Substitutions in a minibinder against an Afonbuvirus peptidase/signaling protein

Target, a peptidase/signaling protein from Afonbuvirus, or possibly one domain of it: MDRNELIDKLKPYFKIQELVCPHCYSKFGETSWQFISTELLSTLYVLRTKIFNKPITINTWKAGGQFSQRGLRCNMCQLVKNKSSIYLSAHCLGKAIDFNVKDLDSNAVNNIVRQNAELFEYPIRLEANTDGWSHCDCYVPYNSKEKIVIFTA

Starting minibinder, 91 residues: MKEVLNLTDREREAILVGQLAIPSDDDKPFVVILTKGKIKVEPPIAYEGNIPKNAINAFVIVDKKIYKVSVEEALKQAKRLGIPPDKIRIV

The predicted pose of the binder on its target:
Amino acid sequence: MDRNELIDKLKPYFKIQELVCPHCYSKFGETSWQFISTELLSTLYVLRTKIFNKPITINTWKAGGQFSQRGLRCNMCQLVKNKSSIYLSAHCLGKAIDFNVKDLDSNAVNNIVRQNAELFEYPIRLEANTDGWSHCDCYVPYNSKEKIVIFTA
Amino acid sequence: MKEVLNLTDREREAILVGQLAIPSDDDKPFVVILTKGKIKVEPPIAYEGNIPKNAINAFVIVDKKIYKVSVEEALKQAKRLGIPPDKIRIV
Repeated sequence: MDRNELIDKLKPYFKIQELVCPHCYSKFGETSWQFISTELLSTLYVLRTKIFNKPITINTWKAGGQFSQRGLRCNMCQLVKNKSSIYLSAHCLGKAIDFNVKDLDSNAVNNIVRQNAELFEYPIRLEANTDGWSHCDCYVPYNSKEKIVIFTA
Repeated sequence: MKEVLNLTDREREAILVGQLAIPSDDDKPFVVILTKGKIKVEPPIAYEGNIPKNAINAFVIVDKKIYKVSVEEALKQAKRLGIPPDKIRIV
């Protein structure tokens, strides 16, 4: 599935402001779709439509909620500008999401994702020991043999 | 200038890394000059009047659109649009 097809397939489920910080949305609006990595677009499609089949909460800031840094981050985001140098996290490269799935804690989310590893086109990482959210990213080595890598931040 | 909607992964990352060096939450225009090589952990340097020898092309970001142009055209547009050198980043 090409990149523009993935974006079109995702638009029924996500508005771009759910995937980017307010600063990126201000600078780019709908063009912000260009900065979500292909790997993350594919992964998000699998999570939303093949695995959980229900809403996934990422950012909520434009709807008046508290979450603004769960997708693409920029240098004006608090989690980025507190660093002493350029911080090239998976979030800053458009390769990461933090999210919730209703009625599932992060351990349950990780277990369900691991049980469905074959559905992912790209290798992914899951963060262990998160409290109140789940983290998934496509920040894996080019030649990773494991579909799902567990890491601790 | 012609808007580009199909960036490569390298071009996407370069624009993201370039804008990370510009401390701004507004929609003011900026420029990223793309060079050969890997994206570095050091902050992209601002344009200082010399075009890098290994420059490939540039991107002008204006009105929420991305334009892929030559470095010379990007610098011409920067003067026309009032983009200061501090908002022209070399990646």

The binder's first helix lies against target F35, L72 and L93, with target R3, N4 and Q34 near one end and C74 and N75 near the other. Binder strands cover target F28 and T31. All structures and binding outcomes here come from computation, not experiment. Each candidate is built from and compared with the reference, the best design so far. Substituted positions always belong to the binder.

The first candidate changes N to L at position 6, a loop residue hydrogen-bonded to target N4, and L to F at position 75, which has no steady target contact. The pair is predicted to improve binding and becomes the reference. L6 packs against target R3 and N4, and binder L7 gains a backbone hydrogen bond to R3. Since F75 stays off the interface, better seating of the loop is the likelier cause.

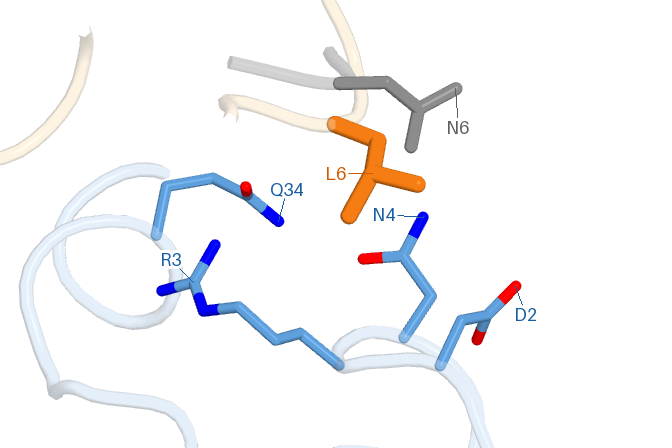
N to L at position 6 beside target D2, R3, N4 and Q34, with the old side chain gray, the new one orange and target residues blue. Here and below, any dashes link polar atoms that lie close in one sampled model; the text follows the consensus of the predictions, so the two can differ.

Candidate 2 combines L to I at position 5, R to L at position 12 and I to F at position 66. L5 bonds through its backbone to target N4 and Q34, and I66 contacts target T31 and F35. R12 lies along target Q34 to S37 and hydrogen-bonds to the backbone of F35 and L93. These substitutions are predicted to impair binding severely, and no reliable pose emerges. Leucine cannot replace arginine's side-chain hydrogen bonds, which may contribute.

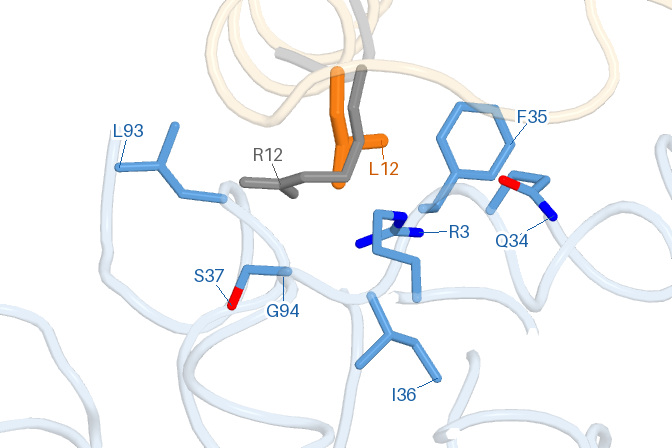
R to L at position 12, with target R3, Q34 to S37 and L93.

Candidate 3 carries E to Q at position 13, which grazes target K95, and L to M at position 20, which rests on target C74, N75 and C92. The prediction is impaired binding. M20 additionally reaches target I86 and L88, but binder L7 loses its backbone bonds, perhaps offsetting the wider packing.

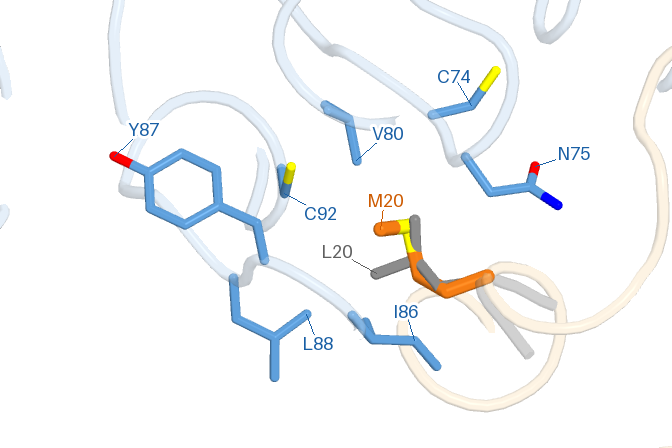
L to M at position 20, with target C74, N75, I86, L88 and C92.

Candidate 4 makes L to K at position 5, L to N at position 20 and Y to L at position 47. L5 and L20 have the contacts described above, and Y47 has no steady one. Together they are predicted to improve binding, and the candidate becomes the reference. K5 keeps the backbone bonds. N20 adds a hydrogen bond to the backbone of target N75, and both it and binder V17 pack against target L88. An amide plausibly suits this loop's available backbone, though its effect is not isolated.

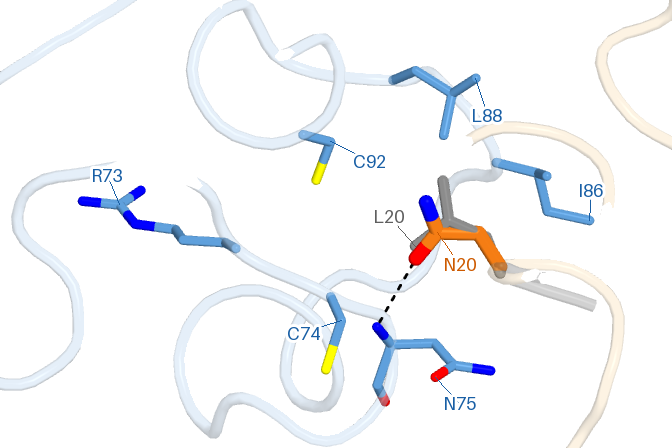
L to N at position 20, with target C74, N75, L88 and C92.

In candidate 5, R to V at position 12 accompanies L to Y at position 16. R12 bonds to the target backbone, and L16 sits among target F35, L72 and L93. Predicted binding is greatly impaired, with no dependable placement of the binder. Valine lacks arginine's reach and hydrogen-bond donors, and tyrosine may fit the nonpolar patch poorly.

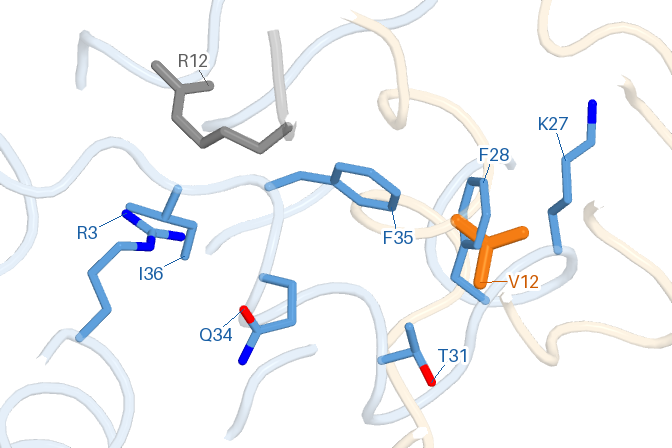
R to V at position 12, laid onto the earlier design's pose, with target R3, Q34, F35 and I36.

Candidate 6 has V to L at position 17, which contacts target L88, plus V to D at position 41 and E to G at position 42, both against target I86. The set is predicted to impair binding. L17 and D41 keep their partners, while G42 loses its contact. Putting a charge against nonpolar I86 and removing the neighboring side chain could both be costly.

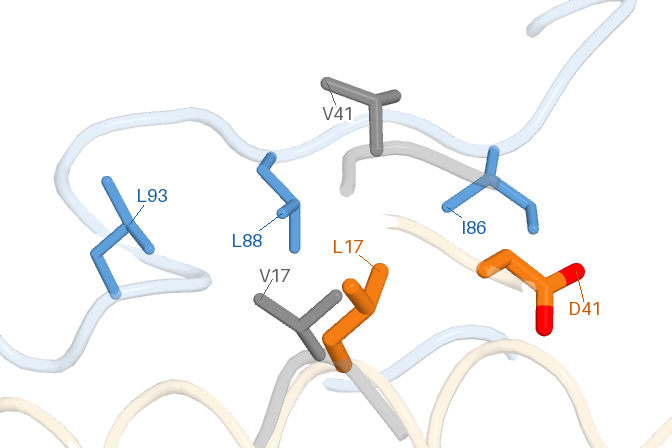
V to L at position 17 and V to D at position 41, with target I86, L88 and L93.

Candidate 7 brings L to S at position 6, R to F at position 12 and L to N at position 16. L6 covers target D2, R3 and N4, while R12 and L16 flank target F35. A large impairment of binding is predicted, and the pose is unresolved. Two nonpolar contacts and arginine's hydrogen bonds are given up at once, and any of these losses could matter.

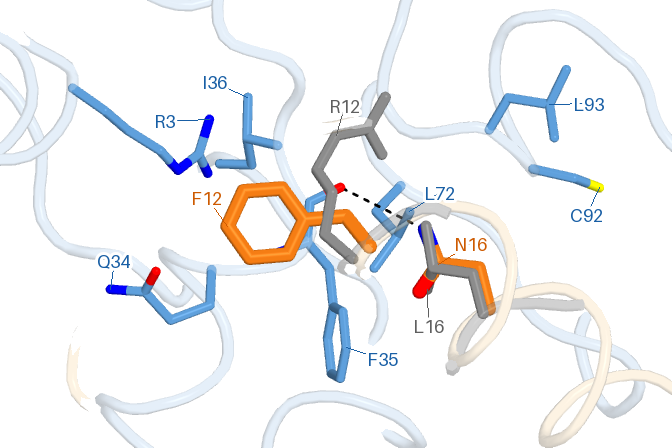
R to F at position 12 and L to N at position 16, with target Q34, F35, L72 and L93.

Candidate 8 takes L to I at position 16, N to S at position 20 and I to D at position 66. L16 and I66 both touch target F35, and N20 bonds to target N75. The combination is predicted to impair binding sharply and yields no credible pose. Aspartate beside an aromatic ring is one suspect, so the conservative change at position 16 cannot be judged separately.

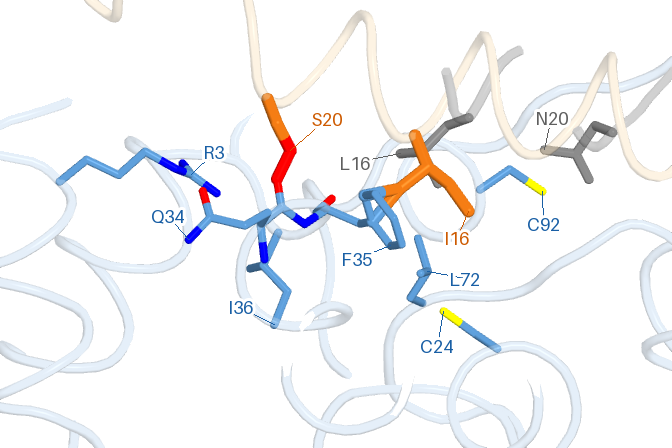
L to I at position 16 and N to S at position 20, with target F35, L72 and C92.

Candidate 9 introduces L to N at position 6, I to L at position 22 and P to S at position 23. L6 lies on target D2 to N4, the I22 backbone bonds to target N75, and P23 brushes N75. Binding is predicted to be heavily impaired. L22 keeps its bond, but N6 trades packing for a hydrogen bond to target N4, and binder K5 and L7 lose backbone bonds. Removing proline may also loosen the loop after the helix.

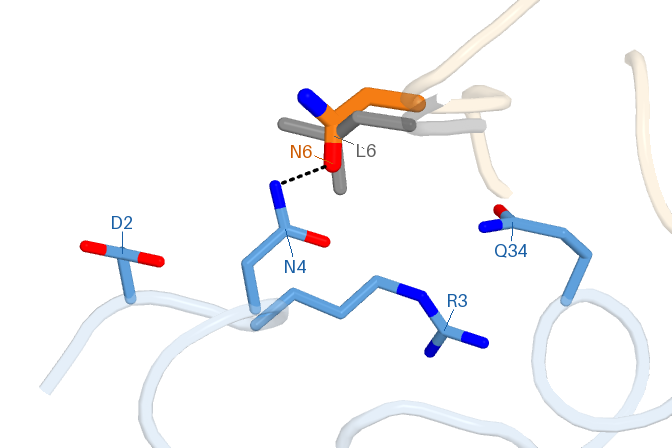
L to N at position 6, with target D2, R3, N4 and Q34.

Candidate 10 pairs F to Y at position 30 with I to R at position 61, two strand residues that press on target F28. The pair is predicted to impair binding strongly. Neither replacement holds F28, and R61 lies near the like charge of target K27. This patch appears to prefer nonpolar partners.

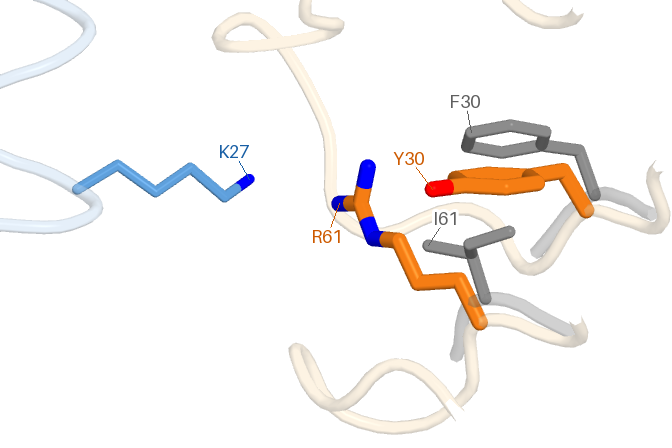
I to R at position 61 and F to Y at position 30, with target K27 and the old binder laid onto the new pose.

Candidate 11 uses L to T at position 7, which packs on target Q34 and bonds through its backbone to R3 and Q34, and N to S at position 20, which bonds to target N75. Predicted binding is impaired by a wide margin. T7 has no steady contact, and S20 only skims N75. The shorter side chains may weaken the hold at both ends of the helix.

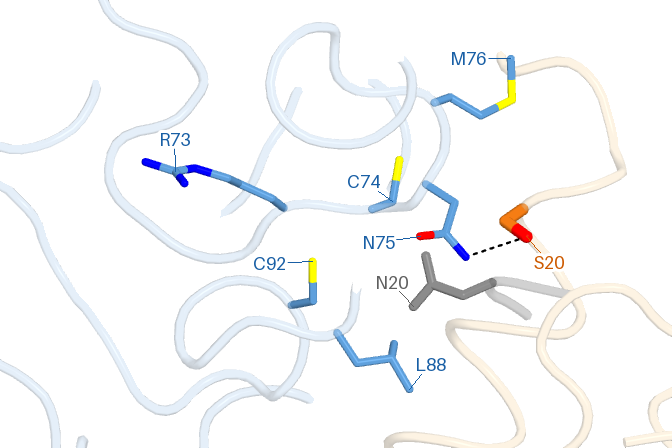
N to S at position 20, with target C74, N75, L88 and C92.

Candidate 12 makes D to W at position 9, Q to F at position 19 and D to F at position 25. D9 forms a salt bridge with target R3 and hydrogen bonds with T38, Q19 touches target F28, and D25 has no steady partner. These are predicted to impair binding. F19 spreads over target C24, K27, F28 and C74, and F25 reaches target H23 and M76, but W9 holds nothing. The lost polar bonds may outweigh the added packing.

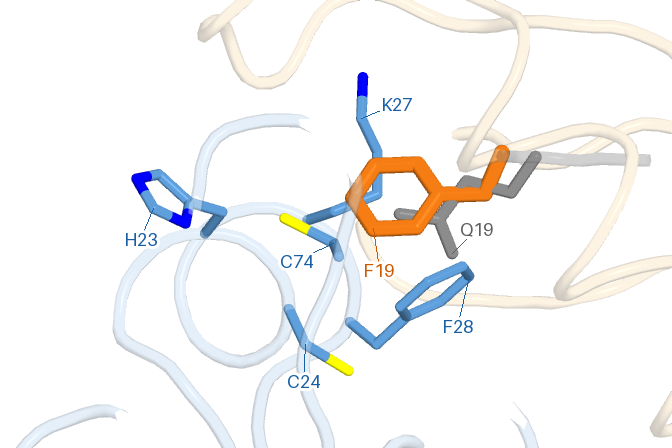
Q to F at position 19, with target C24, K27, F28 and C74.

Candidate 13 has Q to Y at position 19, beside target F28, and S to L at position 24, in faint contact with target K27 and M76. Predicted binding is essentially unchanged, and the reference stays. Y19 covers target C24, K27, F28 and C74, and L24 meets target C74 to M76. The contacts do not explain why this brings no gain.

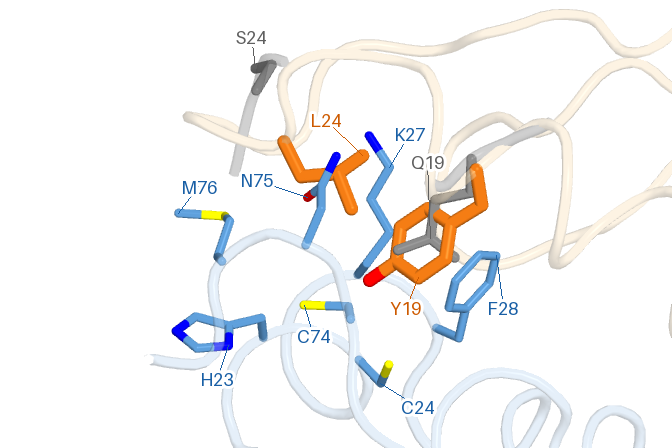
Q to Y at position 19 and S to L at position 24, with target K27, F28, C74 and M76.

Candidate 14 joins V to A at position 17, against target L88, with D to S at position 27, hydrogen-bonded to target S26. The changes are predicted to impair binding. A17 scarcely reaches L88, and S27 loses the hydrogen bond, suggesting that both are too short.

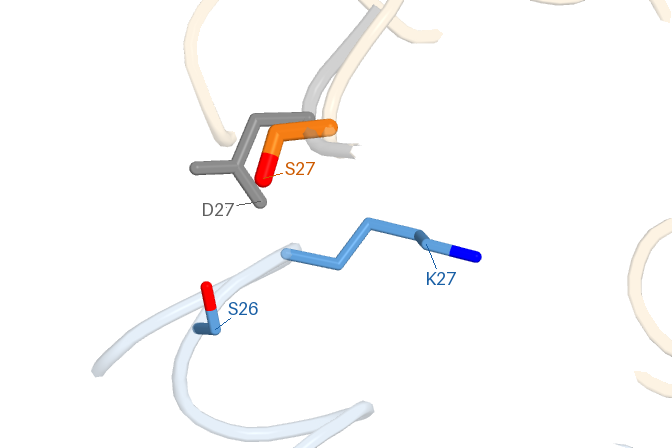
D to S at position 27, with target S26 and K27.

Candidate 15 carries L to N at position 6, on target D2 to N4, and D to N at position 27, bonded to target S26. Impaired binding is the predicted result. N27 preserves its bond, whereas N6 gives up the packing and binder K5 and L7 shed backbone bonds, as in candidate 9. This points toward position 6.

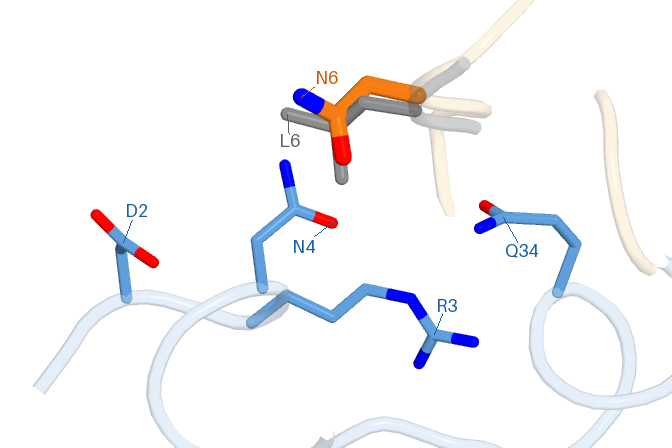
L to N at position 6, alongside target D2, R3, N4 and Q34.

Candidate 16 combines D to Q at position 9, which engages target R3 and T38, with F to Y at position 30, against target F28. The pair is predicted to impair binding substantially. Q9 loses the salt bridge and hydrogen bonds, and Y30 hardly meets F28. Either loss could be responsible.

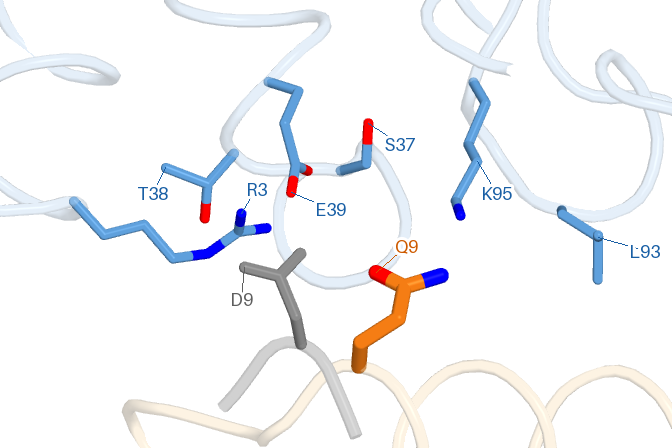
D to Q at position 9, with target R3, T38 and E39.

The best design overall is candidate 4, predicted to bind far better than the start, with a confidently modelled interface. It carries K5, L6, N20, L47 and F75: MKEVKLLTDREREAILVGQNAIPSDDDKPFVVILTKGKIKVEPPIALEGNIPKNAINAFVIVDKKIYKVSVEEAFKQAKRLGIPPDKIRIV

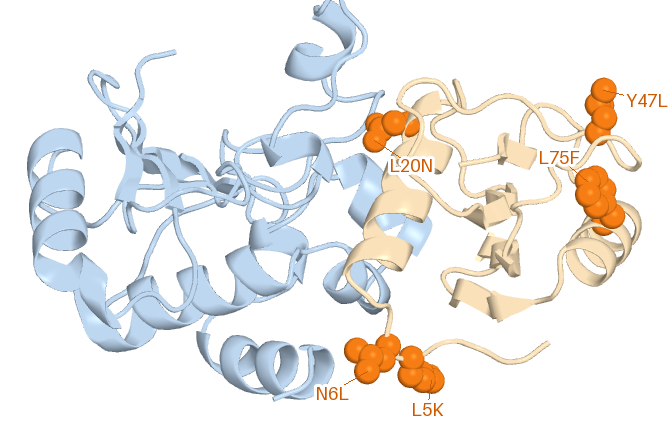
The final complex, with the target pale blue, the binder pale orange and side chains that differ from the start as orange spheres.

The predictions favor a binder that combines nonpolar packing with well-placed polar bonds, although no substitution is tested alone. On the first helix, they favor R12 for the backbone of target F35 and L93, acidic D9 for target R3 and T38, and the amide of N20 for target N75. Nonpolar binder residues supply the packing: L16 among target F35, L72 and L93, V17 on L88, I66 on T31 and F35, and F30 and I61 on F28. In the opening loop, they favor leucine at positions 6 and 7, with backbone bonds to target R3, N4 and Q34.

The predictions argue against nonpolar replacements for binder R12, loss of the acid at position 9, serine at 20, small polar residues at 6 and 7, and added charges or hydroxyls against target F28 and F35. Extra bulk at binder positions 19 and 24 adds contact without a predicted benefit.